Editing a nanobody against a DUF4440 domain-containing protein

An arginine stood out on one strand of our target, a DUF4440 domain-containing protein, and the starting nanobody surrounded it with acidic and polar side chains. Every structure and effect on binding described here was predicted by a model, not tested in a laboratory.

The target: MNAGEAPRHAALERHGERVRRLAAGDLAGLADLLDDDLVYVHSTGLVQGKAEVIGFFTQTLHVLDLRTRIAHFTVGSDMACVGLFQRMHAQLQTDPPRELCTYSYVSETWCLCGGDWRLRHFQSTALSKEAAQL

The starting nanobody: QVQLVESGGGLVQAGGSLRLSCAASGFTDVILEMAWYRQAPGKEREWVAAITDAGGFTRYADSVKGRFTISRDNAKNTVYLQMNSLKPEDTAVYYCNVLAIGSNNKLKEYWGQGTQVTVSA

A model of the two together, with the target as the first chain:
Amino acid sequence: MNAGEAPRHAALERHGERVRRLAAGDLAGLADLLDDDLVYVHSTGLVQGKAEVIGFFTQTLHVLDLRTRIAHFTVGSDMACVGLFQRMHAQLQTDPPRELCTYSYVSETWCLCGGDWRLRHFQSTALSKEAAQL
Amino acid sequence: QVQLVESGGGLVQAGGSLRLSCAASGFTDVILEMAWYRQAPGKEREWVAAITDAGGFTRYADSVKGRFTISRDNAKNTVYLQMNSLKPEDTAVYYCNVLAIGSNNKLKEYWGQGTQVTVSA
């Protein structure tokens, strides 16, 4: 028992695991959080499904660090939306690798399917560093 | 067809300024980053400055910080390099570089033809 702490909603716990697994390079574990019908919209406007986004983080962009601040959380019986500011520090897999840092507002849609919360939609809109306050 | 069209090079005296431009056209892939490189006679090509597509994050080589400014016009897919307080050591061919990503997650690099910058003492 953890004094003074209540369990988080499962979708918020899954959101936390998305951040943790991606920042740790645990892409197999990240894939376990993704719905098969995922639509993932990168801050650049690139739109991908589940297989493509896992490939992107495997072969194209290695995440080094994620910082986040949740701004909104809305939950229904089988859907939950998490709105957050995100700073991503990463390396593009060029030769030599190139570092980059992006700031965005992210909207995540989590769906409860078969007893598991999985990410169904990911939308990222680019922000200035100042607007993200991270 | 993808094209990178560079302009703005030339001969200038030390202490002077030049503004390089690189217009990118024909891209169907998503552009991730635009950059300037340079190559002096007898040396390896070296990175000078870069700007990301999203958010406009800029980075500079130490040798040009405070003197050079990279900027981008996203509506025109054009990147600029404002070069101030030029030194003879800045003499080089300057190359525009665009990094894009295709449908299969493959990174593609595109290079301009280069434009000569010559800084006389």

Numbered sequentially along each chain, with no antibody scheme, that arginine was target Arg98. It formed salt bridges with binder Glu33 and Glu109 and hydrogen bonds with binder Tyr37 and Asn97. The nanobody's CDR3 loop also reached a target helix bearing Phe56 and Thr60. Each design was made from the best nanobody so far, the incumbent.

1. The first design changed Leu32 to Met in CDR1 and Gly55 to Arg in CDR2. The leucine had rested against target Thr44 and Leu92, while the glycine grazed target Ala126 and Leu127. It scored about level with the start, which remained the incumbent. Methionine exchanged target Leu92 for Phe56 and arginine only skimmed the surface, suggesting little net gain.

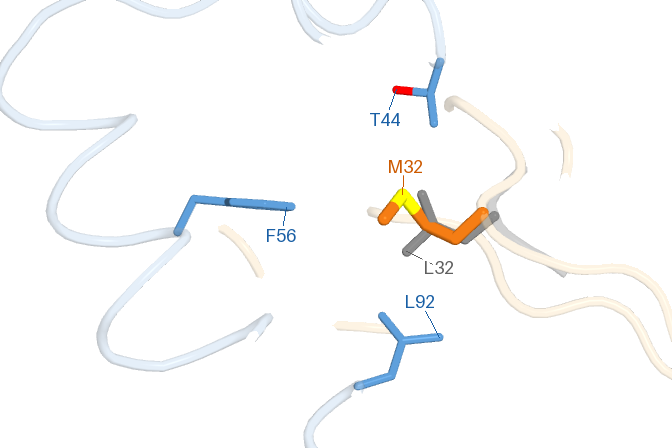
Leu32 to Met, with the old side chain gray, the new one orange, and target Thr44, Phe56 and Leu92 blue. Only one of the repeated predictions is pictured each time, with dashes for its possible hydrogen bonds; the text counts only contacts that most of the models share.

2. Next came Ile101 to Leu and Glu109 to Trp, both in CDR3. The isoleucine had touched target Leu46, Phe56 and Thr60, and the glutamate had paired with target Arg98. This design scored far below the incumbent and was dropped. It could not be placed reliably on the target. Losing the salt bridge was a plausible cause, though the edits were not separated.

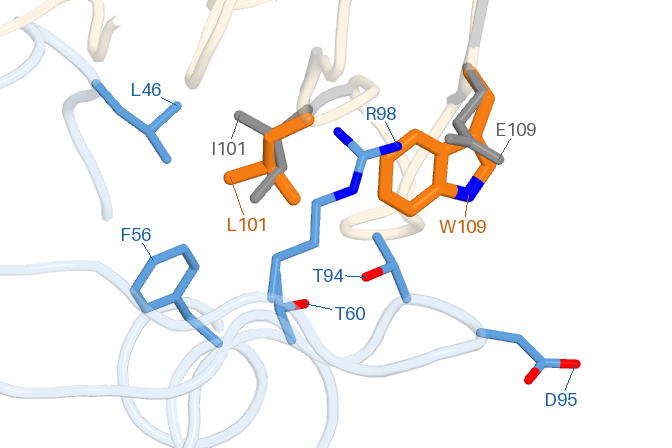
Glu109 to Trp and Ile101 to Leu, overlaid on the earlier pose near target Leu46, Phe56, Thr60 and Arg98.

3. Phe57 to Trp enlarged a CDR2 ring that had leaned on target Cys101. The design scored above the incumbent and replaced it. Tryptophan spread across target Glu99, Leu100 and Cys101, and binder Ala54 picked up target Ser43 and Thr44. The wider coverage probably outweighed binder Leu99 losing touch with target Leu92.

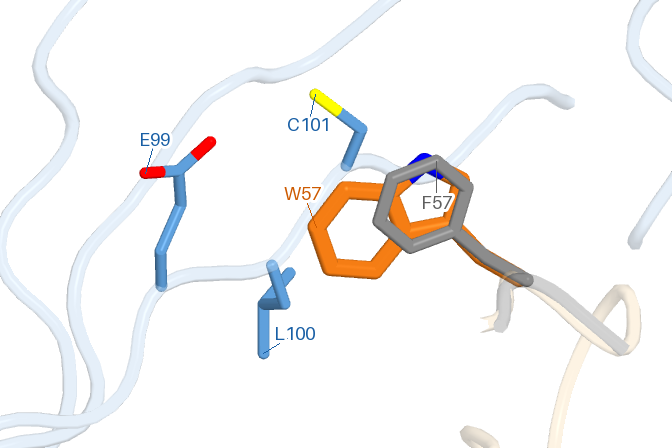
Phe57 to Trp beside target Glu99, Leu100 and Cys101.

4. Met34 to Leu altered a CDR1 residue with no persistent target contact. It scored about even with the incumbent, so methionine stayed. Binder Leu99 regained target Leu92, but the new leucine itself remained off the interface, which probably explained the small effect.

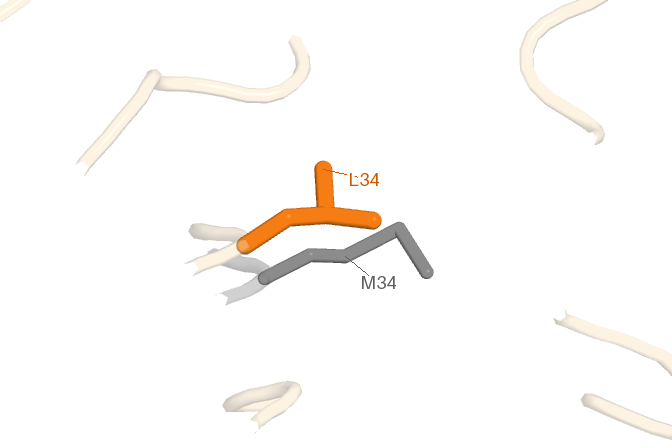
Met34 to Leu, with no target residue near enough to draw.

5. Gly55 to Val came with Leu99 to Arg. The glycine had brushed target Ala126 and Leu127, and the CDR3 leucine had lain against target Thr94 and Arg98. The pair scored far below the incumbent and was discarded. No dependable binding arrangement emerged. A positive charge beside target Arg98 may have been repelled, although the valine could also have contributed.

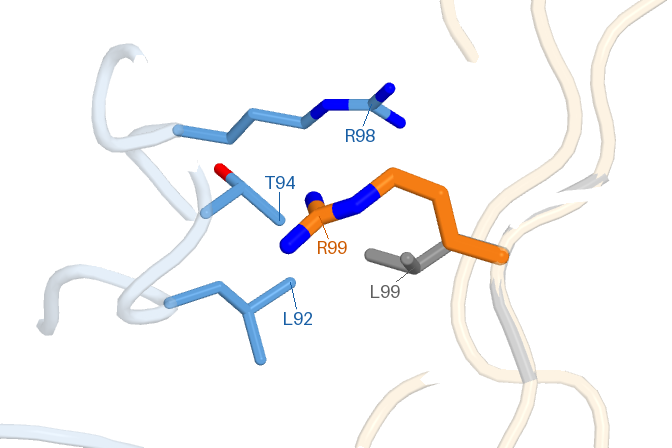
Leu99 to Arg, overlaid on the earlier pose near target Leu92, Thr94 and Arg98.

6. This design combined Trp57 to Asn with Leu107 to Ile. The tryptophan had covered target Glu99 through Cys101, and the CDR3 leucine had met target Thr60, Gln93 and Thr94. It scored on a par with the incumbent and was not kept. Asparagine contacted target Tyr103 and hydrogen-bonded to the backbone of target Leu127 and Lys129, while isoleucine traded target Gln93 for Leu92. The new contacts apparently made up for the old.

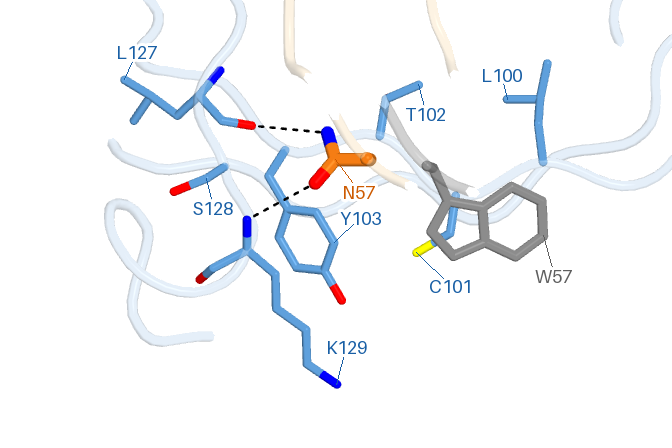
Trp57 to Asn among target Leu100, Cys101, Tyr103, Leu127 and Lys129.

7. Thr52 to Asn and Gly56 to Ser both fell in CDR2. The threonine had scarcely reached target Leu100, and the glycine had no regular partner. Scoring far above the incumbent, this design took over. Asparagine hydrogen-bonded to the backbone of target Cys101, serine settled against target Ser128, and binder Trp57 reached target Tyr103. Despite some losses nearby, the loop seemed better anchored, though this design alone could not divide the credit.

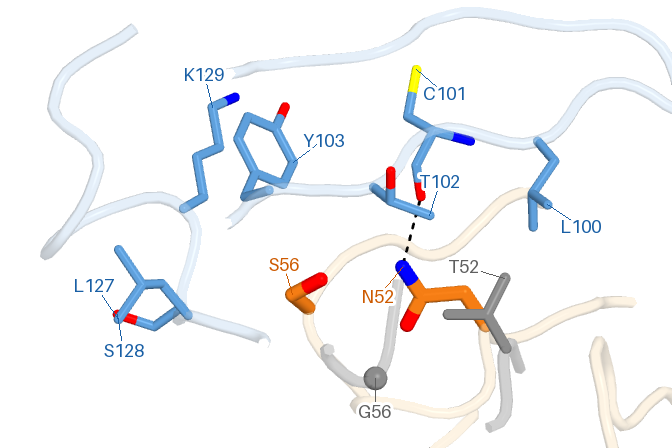
Thr52 to Asn and Gly56 to Ser near target Leu100, Cys101, Tyr103 and Ser128.

8. Val30 to Pro in CDR1 was paired with Ile101 to Val in CDR3. The old valine had touched target Thr44 and Leu46, and the isoleucine target Leu46, Phe56 and Thr60. The result scored above the incumbent, and both edits were carried forward. Proline kept target Leu46, and the new valine kept target Phe56 and Thr60. Binder Leu32 and Glu33 gained contact with target Leu92, and the glutamate with target Leu100 too, so CDR1 may have seated better.

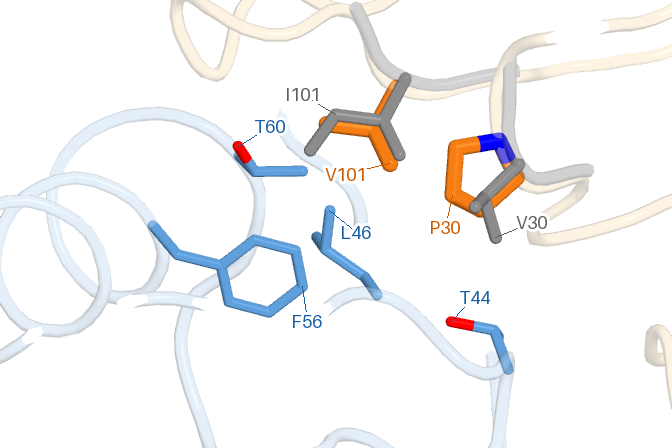
Ile101 to Val and Val30 to Pro with target Thr44, Leu46, Phe56 and Thr60.

9. Leu32 to Met returned, now with Asn105 to Asp. The leucine had touched target Leu92. The CDR3 asparagine had lain along target Gly55, Phe56 and Gln59, hydrogen-bonding to target Gln48, Thr60 and the Glu52 backbone. The design scored far below the incumbent and was set aside. Most contacts survived, but aspartate bonded to the backbone of target Phe56 instead of Glu52, and binder Glu33 lost target Leu100. A negative charge near the helix's backbone oxygens was a likely, though unisolated, culprit.

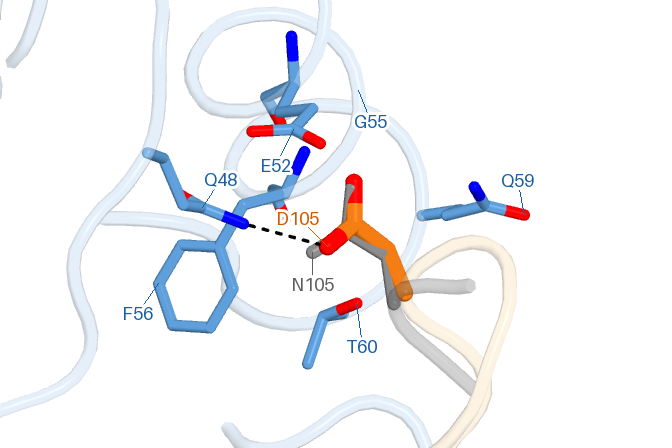
Asn105 to Asp near target Gln48, Glu52, Phe56 and Thr60.

10. Asn52 to Ser shortened the side chain that bonded to the backbone of target Cys101. This scored far below the incumbent, so asparagine stayed. Serine merely grazed target Leu100, and binder Glu33 and Ser56 lost packing contacts. It was probably too short to make a bond that helped position its neighbours.

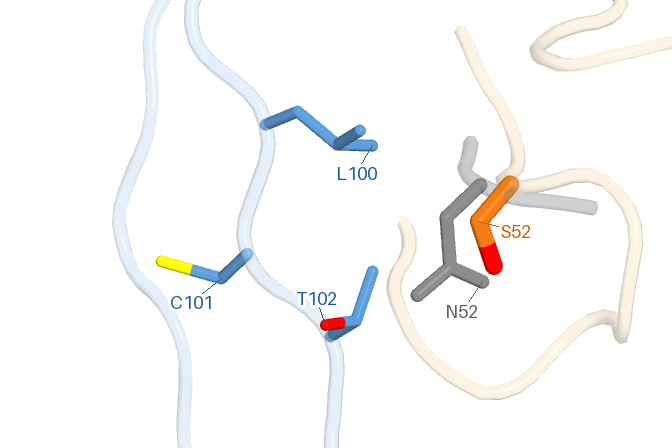
Asn52 to Ser beside target Leu100, Cys101 and Thr102.

11. Ser56 to Trp and Asn97 to Tyr introduced rings into CDR2 and CDR3. The serine had rested on target Ser128, and the asparagine had hydrogen-bonded to target Arg98. Together they scored far below the incumbent and were dropped. The nanobody's placement became uncertain, so crowding by either ring could only be suspected.

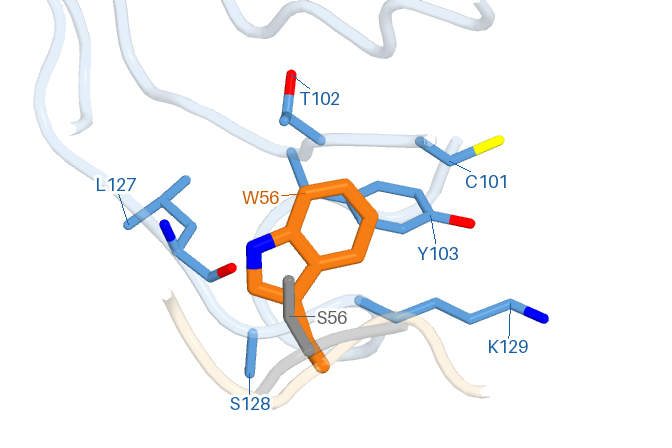
Ser56 to Trp, overlaid on the earlier pose near target Tyr103, Leu127, Ser128 and Lys129.

12. Asn105 to Ser changed the residue bonded to target Gln48, Glu52 and Thr60. It scored roughly level with the incumbent, which held its place. Serine preserved those bonds and added one to the backbone of target Phe56, while binder Leu32 and Leu107 lost target Leu92. A small, neutral, polar side chain appeared to suffice.

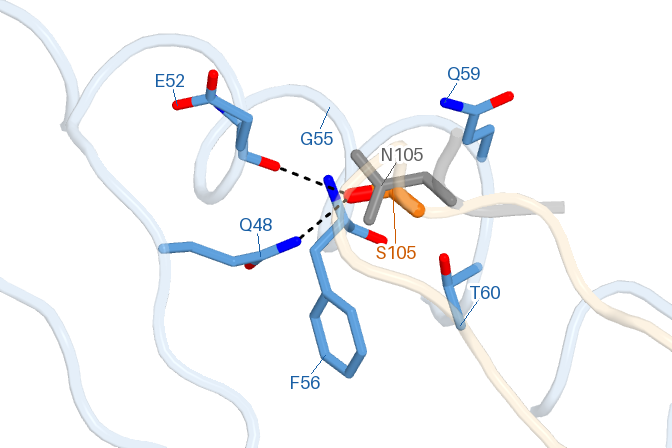
Asn105 to Ser with target Gln48, Glu52, Phe56 and Thr60.

13. Val101 to Pro replaced the side chain lying against target Phe56 and Thr60. The design scored below the incumbent and was not adopted. Proline made only glancing contact with target Leu46 and Thr60, and binder Asn105 lost target Gln59. Its constrained ring may have kept CDR3 from fitting the helix.

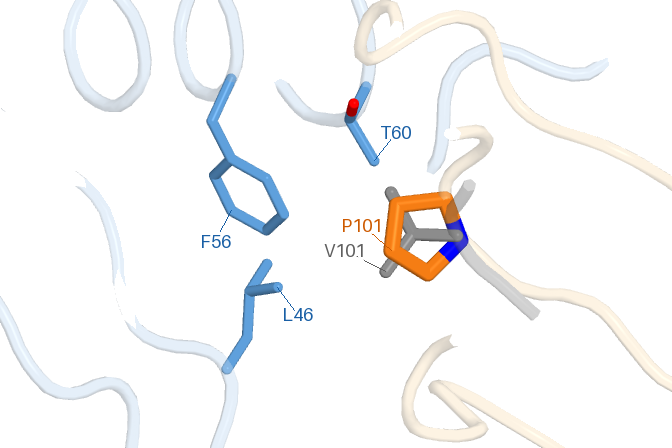
Val101 to Pro near target Leu46, Phe56 and Thr60.

14. Asp53 to Ser removed a CDR2 charge that had only brushed target Thr44. It scored about the same as the incumbent, and aspartate remained. Serine touched that threonine just as lightly, suggesting that the charge mattered little.

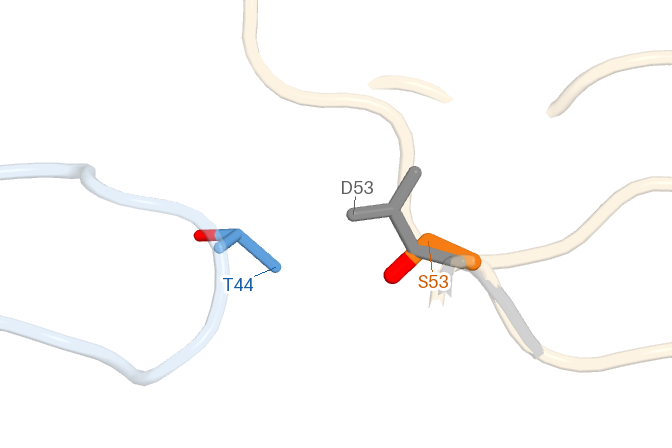
Asp53 to Ser beside target Thr44.

15. Asn52 to His put a ring in place of the amide bonded to target Cys101. This design scored far below the incumbent and was rejected. Histidine leaned on target Leu100 without making the backbone bond, and binder Leu32 and Glu33 lost target Leu92. As with serine, the missing bond seemed to unsettle CDR1.

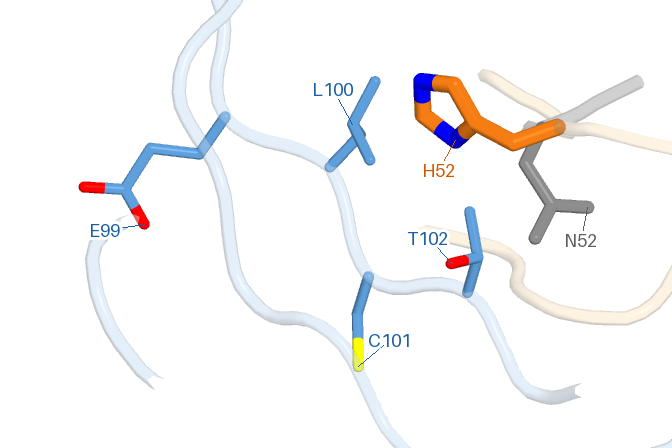
Asn52 to His with target Glu99, Leu100, Cys101 and Thr102.

The best overall was design 8, which scored far above the start and had a confidently predicted interface. It carried Val30 to Pro, Thr52 to Asn, Gly56 to Ser, Phe57 to Trp and Ile101 to Val.

Its sequence: QVQLVESGGGLVQAGGSLRLSCAASGFTDPILEMAWYRQAPGKEREWVAAINDAGSWTRYADSVKGRFTISRDNAKNTVYLQMNSLKPEDTAVYYCNVLAVGSNNKLKEYWGQGTQVTVSA

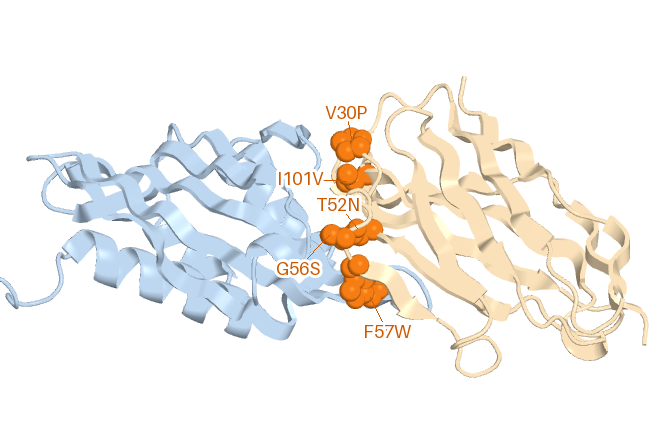
The whole final complex, with the target pale blue, the binder pale orange, and side chains that differ from the start as orange spheres.

So what did this target want from a binder? The predictions most clearly favored asparagine at binder position 52, bonded to the backbone of target Cys101, where neither serine nor histidine could stand in. Nearby, they preferred tryptophan to phenylalanine at 57, although asparagine found other contacts in a paired edit. Around target Arg98, they favored keeping the binder's acidic Glu33 and Glu109, hydrogen-bonding Tyr37 and Asn97, and nonpolar Leu99. Against the target helix, they favored a branched nonpolar residue, valine or isoleucine, at binder position 101 and neutral asparagine or serine at 105.

They argued against proline at binder position 101 and, less certainly because these edits came in pairs, against a negative charge at 105, a positive charge at 99, and bulky rings at 56, 97 or 109.